The target is a GDSL esterase/lipase from Panicum: MAFAQYISNVTDGIVDGVRKLQDLGVGTVPVNLLPPLGCAPLNTRADNYARCEKDKITGVHNKHLTQKLRDDDSVLLLDLNAVFKGIVTPKTQKLFYHRHTPCCESIDENGFCGQVDGEGNLQYTLCDRPYTYFYWDSTNPTQAGWKAVMEQLEGPIREYLGI

The starting binder is a nanobody, numbered sequentially along its chain: DVQLVESGGGLVQPGGSLRLSCAASGRTISRHAMGWFRQAPGKEREFVVAITPGGRTYDAVSLEGRFTISRDNAKNTVYLQINSLRPEDTAVYYCASSVIVGPDGLDEPDYYSYWGQGTLVTVSS

The two are predicted to dock like this:
């Protein structure tokens, strides 16, 4: 109940932002549905990145957001959730060798990529070949990851726009 | 307000054919993925066929190509052609429209935000 109200407030904030962009004259506003947070390294690290966790929050968020924006043809609801799932847990084609683990991993679970201690020692590790990783850090895709995501969306976006 | 209205259901004999229509109002269907689903008594709603804004179609493999979707943008209407009807095709058929832009998920009910009331197809034994 407090959980559902929190999500409602977040999605109301997104809708308010969309309206502000429209008031400024933006003709088409792309809005990202949340990618599967249960797959993010932040949430899978505790299980050694073995698999995506079950994730109720993302589903409820995306349902609320879609319902609030579904009647607005000037809004382009992009399904990053399905795209990330298709890359991280593929049924057939594997686009990345490393789909769950991050290329940049903090040593401490409460640390962050890029952290340096007071003696100049790196508090994170970097992989050798970032282009083989979907995730860069605890939450973000690599550049190759983002490219793969956008390659999956380009066709559908072109169809929607008629180009 | 968006409305989808199915029509063309009825009683048909096995081996026959039927064409269902889905008239849309309140939105232009040419810019959205459209789908047909069906629900037999006591069963979950199942995917039949879908069409993308670009005209690509997807059908359920288990239905063996007997179901064809088409679209008439001038009439803002989607059609379902059903051939070689079988008793197991007896179901309420639903037209659906998506507001989500993505490469996958057209076979999942959660991909669709608008649904018609359905039209009943009964295939006699």

All structures and binding outcomes here are computed, not measured.

The first variant combines R31D in the binder's CDR1 with G102I and P103T in CDR3. R31 rests against target Y160, G102 grazes target D79, L153 and P156, and P103 contacts target V83, Q152 and P156. The variant is predicted to bind far worse, with no reliable placement. A branched side chain may not fit at 102, though any of the mutations could be responsible.

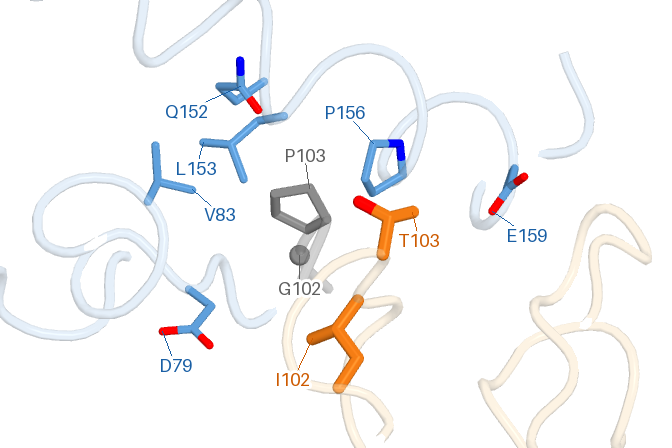
G102I and P103T overlaid on the earlier pose near target D79, V83 and P156, with old side chains gray, new ones orange and target residues blue. In every panel, a dashed line is a polar contact in that particular model; only those that persist from model to model count as bonds in the text.

Next come R31L, R56K, V101H and S113H. Besides R31 on Y160, these alter a CDR2 salt bridge from R56 to target E159, the packing of V101 against target L76, L78, P156, I157 and Y160, and a backbone hydrogen bond from S113 to target R70. The modelled interface deteriorates. K56 scarcely reaches E159, and H101 keeps its backbone bonds but loses L78, P156 and I157, suggesting that a polar ring suits this hydrophobic patch poorly.

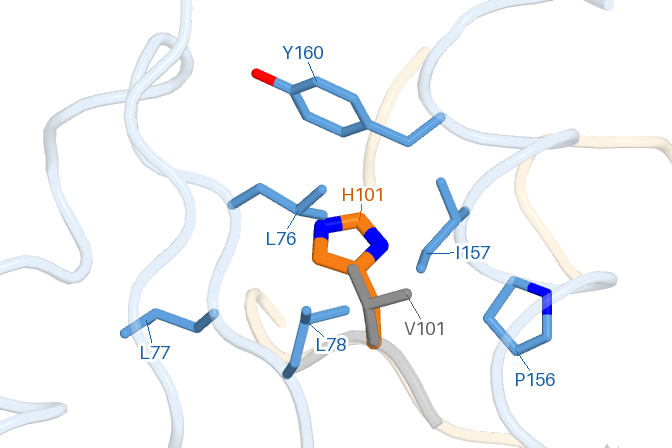
V101H among target L76, L78, P156, I157 and Y160.

R31W, V99L, P103R and Y111R change the residues on Y160 and P156, along with CDR3 residues V99, which leans on target R70, and Y111, which brushes D79. The combination is computed to be highly unfavorable. No dependable complex emerges, leaving the cause unclear.

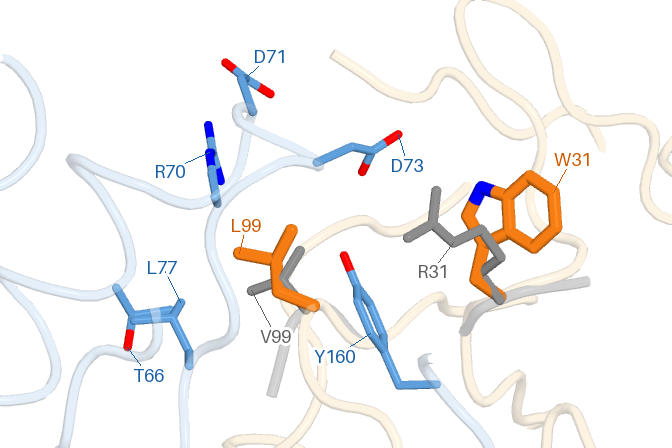
V99L and R31W overlaid on the earlier pose near target R70 and Y160.

T52V, G54R and G102F replace a CDR2 threonine that hydrogen-bonds to target E159, a glycine just touching E159, and the glycine near P156. Predicted binding is much worse, without a settled pose. Valine cannot supply the hydrogen bond, and either glycine site may lack room.

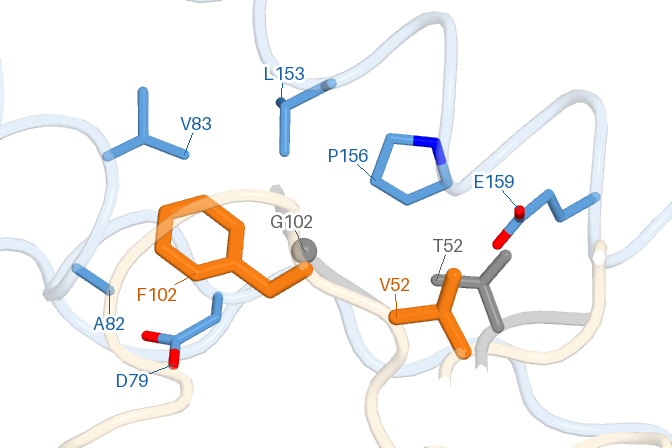
G102F and T52V near target D79, P156 and E159.

Another variant joins R31H and Y111R, beside Y160 and D79, with Y114F in CDR3, where tyrosine lies against target R70 and hydrogen-bonds to its backbone and to D71. The modelled interface improves, making this the current lead. H31 adds a hydrogen bond to the Y160 backbone, and R111 forms a salt bridge with D79. These gains plausibly outweigh the lost hydrogen bonds of F114, which still contacts R70.

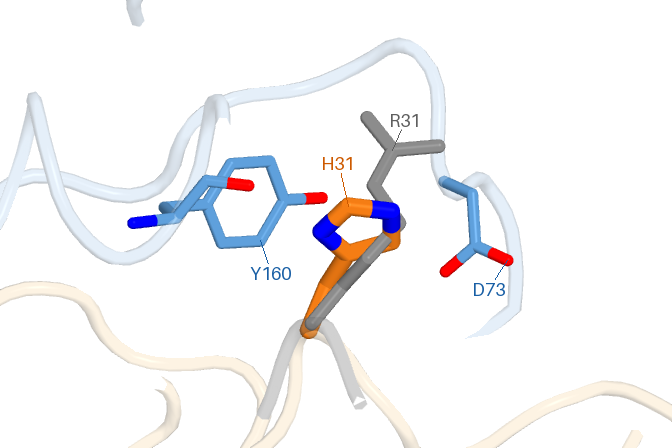
R31H beside target D73 and Y160.

G102F and S113P alter the glycine near L153 and P156 and the serine bonded to R70. The pair is predicted to be strongly deleterious, and no credible pose remains. Phenylalanine may crowd the target, while proline restricts the backbone and cannot donate a hydrogen bond.

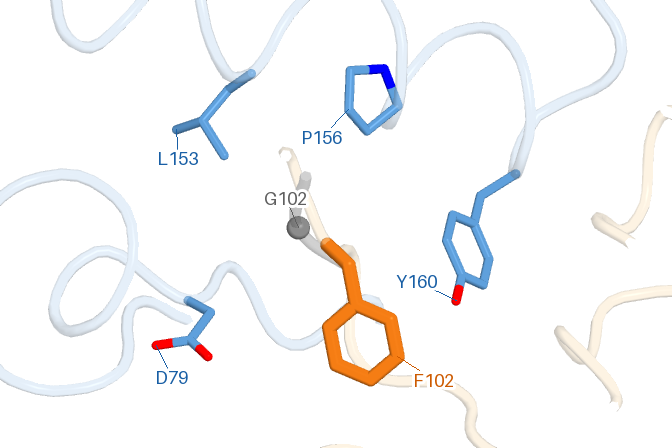
G102F near target D79, L153 and P156.

G102I changes the same glycine, and F114A removes the ring lying on R70. The modelled interaction gets far weaker, with no convincing placement. Every variant that enlarges G102 has fared this way, which suggests a need for glycine's small size or flexibility, although none tests it alone.

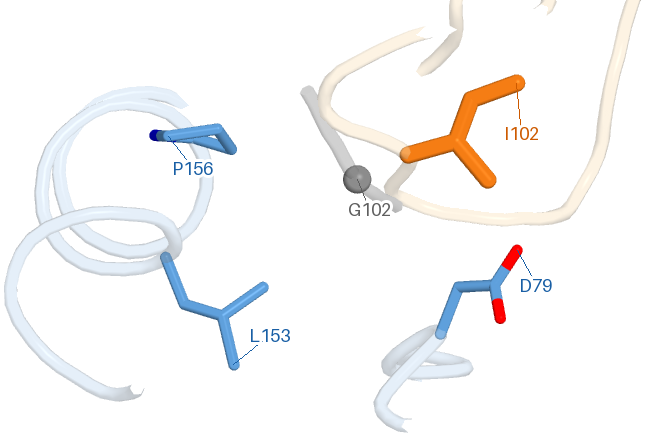
G102I near target D79, L153 and P156.

V99L and S113T modify two CDR3 residues that contact target R70. This variant is predicted to bind worse. L99 retains its contact, but T113 loses the backbone hydrogen bond, and binder I100 no longer rests on target T66. Threonine's branching may disturb how the loop sits.

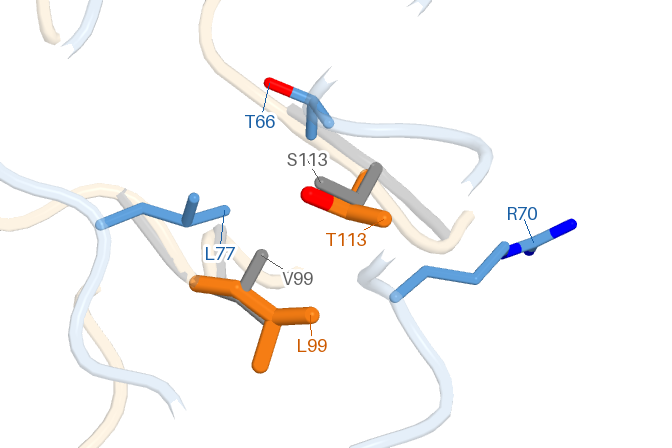
V99L and S113T near target T66, R70 and L77.

T52D, V101I, P103L and R111Y affect the hydrogen bond to E159, the valine in the hydrophobic patch, the proline on V83 and P156, and the salt bridge to D79. The set is computed to be very unfavorable and yields no trustworthy pose. Repulsion between binder D52 and target E159 is one possible contributor, and crowding in CDR3 another.

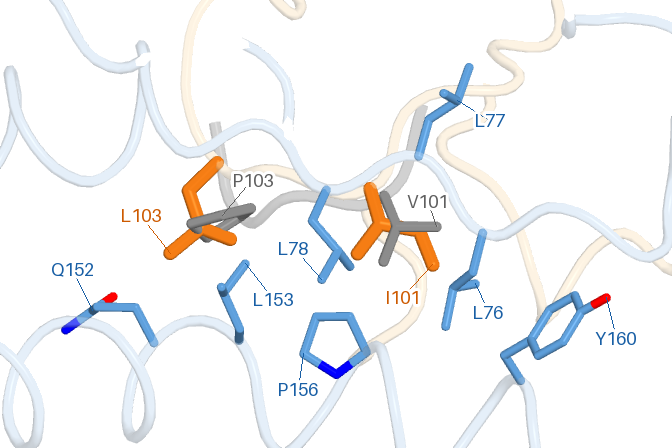
V101I and P103L near target L78, P156 and Y160.

I100L, G105N, S113Q and F114Y all fall in CDR3. I100 contacts target L33, T66 and D79, G105 has no steady partner, and S113 and F114 meet R70. The modelled interaction gets stronger, and all four are carried forward. L100 touches L33 and L77, N105 grazes A82, Q113 reaches T66 while keeping the backbone bond to R70, and Y114 regains its bond to D71. Binder R27 also gains a salt bridge with D71, so the benefit may be shared.

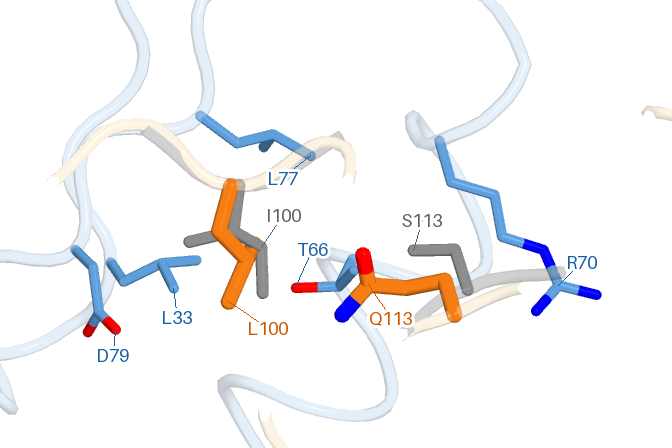
I100L and S113Q among target L33, T66, R70 and L77.

L106F changes a CDR3 residue with no steady target contact, while Y114D replaces the tyrosine touching R70 and D71. Together they are predicted to be beneficial, giving a new lead. F106 still has no steady partner, but D114 and the binder's framework residue D1 both form salt bridges with R70. Charge pairing is the likely gain, though an indirect effect of F106 remains possible.

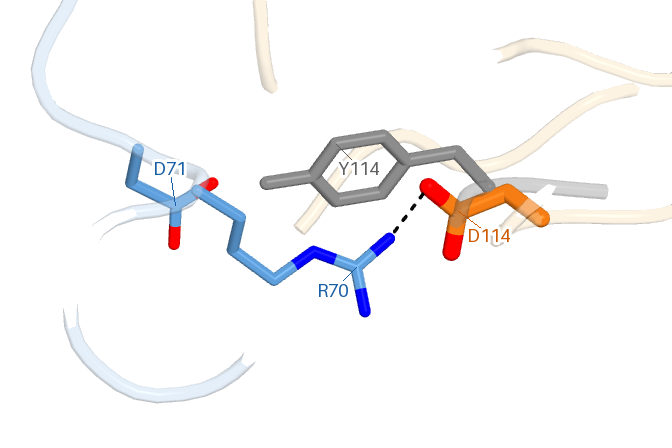
Y114D beside target R70 and D71.

V99E and D114E alter the valine against R70 and the aspartate paired with it. The modelled interface deteriorates sharply, and the binder has no reliable pose. More negative charge near R70 is apparently not enough: glutamate may be too polar at 99 or too long at 114.

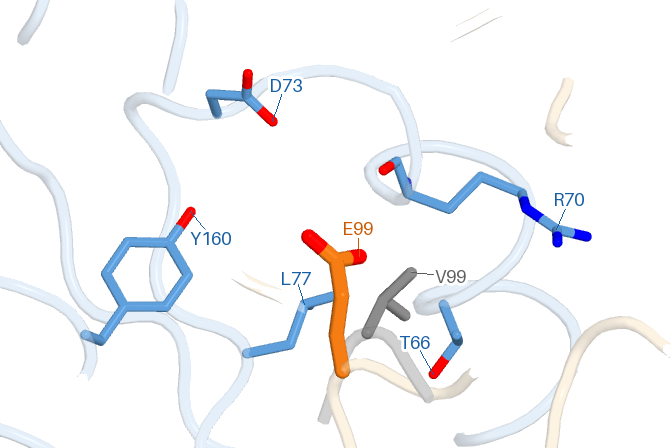
V99E overlaid on the earlier pose near target R70, D73 and L77.

H31K, P103G and D114Y replace the histidine on target D73 and Y160, the proline now on A82 and V83, and the aspartate at R70. They are predicted to be roughly neutral, so the current lead stays. K31 loses the hydrogen bond to Y160, G103 makes only faint contact, and the salt bridges from binder D1, R56 and D114 disappear. Hydrogen bonds from Y114 to R70 and D71 may help compensate.

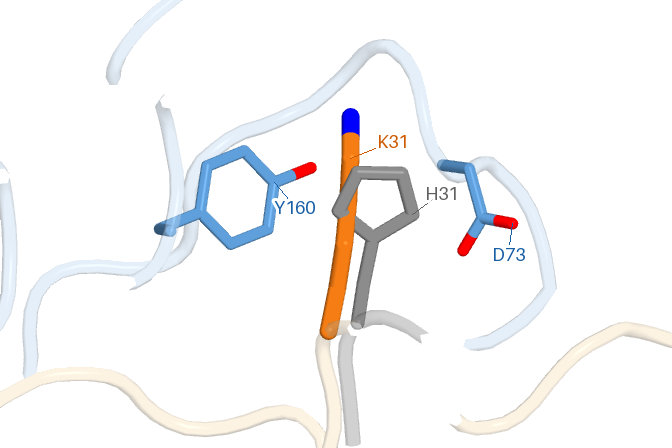
H31K beside target D73 and Y160.

P53M changes a CDR2 proline that skims E159, and D114W replaces the charged partner of R70. The variant is predicted to bind much worse. The binder adopts a different pose, with M53 against target D47 and N48 and W114 lacking steady contact. Lost charge alone is an unlikely explanation, since tyrosine was tolerated at 114.

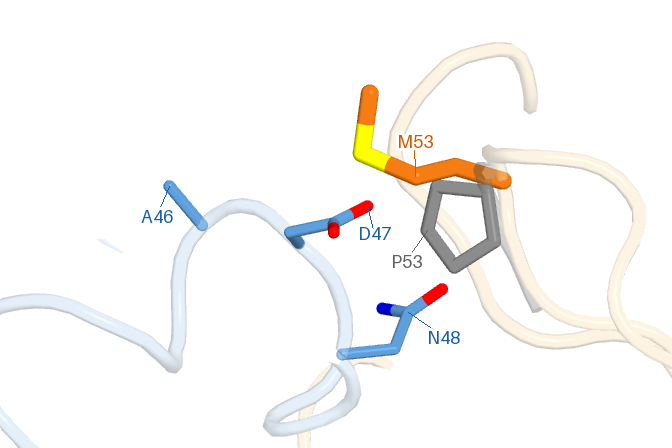
P53M near target A46, D47 and N48, with the old binder overlaid on the new pose.

T28I alters a CDR1 residue at the edge of target D73, and V101G removes the side chain against L78, P156, I157 and Y160. The modelled interaction gets much weaker. I28 still only grazes D73, while G101 keeps its backbone bonds to target L77 and D79 but loses all its packing. The D1 salt bridge also goes, but the emptied hydrophobic patch is probably the main cost.

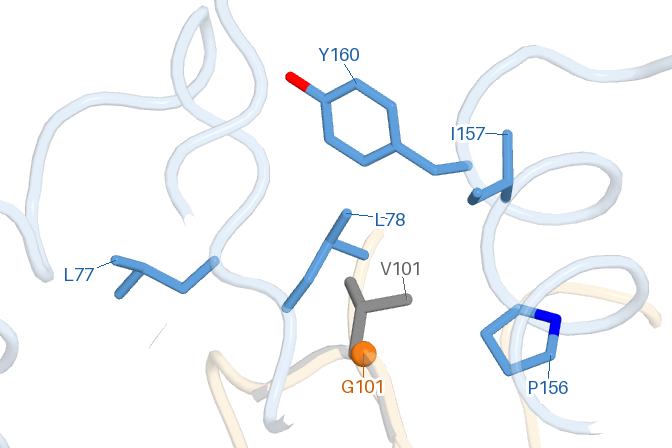
V101G among target L78, P156, I157 and Y160.

The best design carries R31H, I100L, G105N, L106F, Y111R, S113Q and Y114D, and is predicted to bind far better than the starting nanobody: DVQLVESGGGLVQPGGSLRLSCAASGRTISHHAMGWFRQAPGKEREFVVAITPGGRTYDAVSLEGRFTISRDNAKNTVYLQINSLRPEDTAVYYCASSVLVGPDNFDEPDRYQDWGQGTLVTVSS

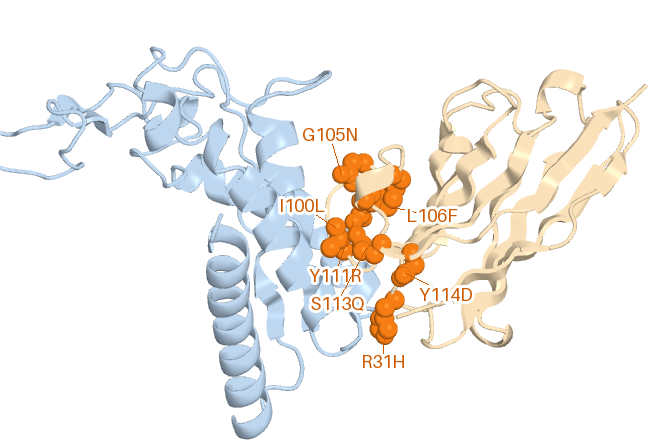
The final complex, with the target pale blue, the binder pale orange and the changed side chains as orange spheres.

The predictions favor a CDR3 that pairs its backbone with target L77 and D79 and sets a compact hydrophobic side chain, V101, against L78, P156, I157 and Y160. Beside it, they favor leucine at 100 and glycine at 102. Target R70 is well served by V99 and the acidic D1 and D114, with tyrosine a plausible alternative at 114, while Q113 reaches T66.

Around this core, the modelled interface matches target acids with polar or basic partners: binder R27 with D71 and D73, and T52 and R56 with E159. Binder H31 hydrogen-bonds to the Y160 backbone, and E108 pairs with target K91. Because mutations came in groups, individual effects remain inferences, but the predictions argue against bulk at 102, glycine or histidine at 101, proline at 113, and acids at 52 or 99.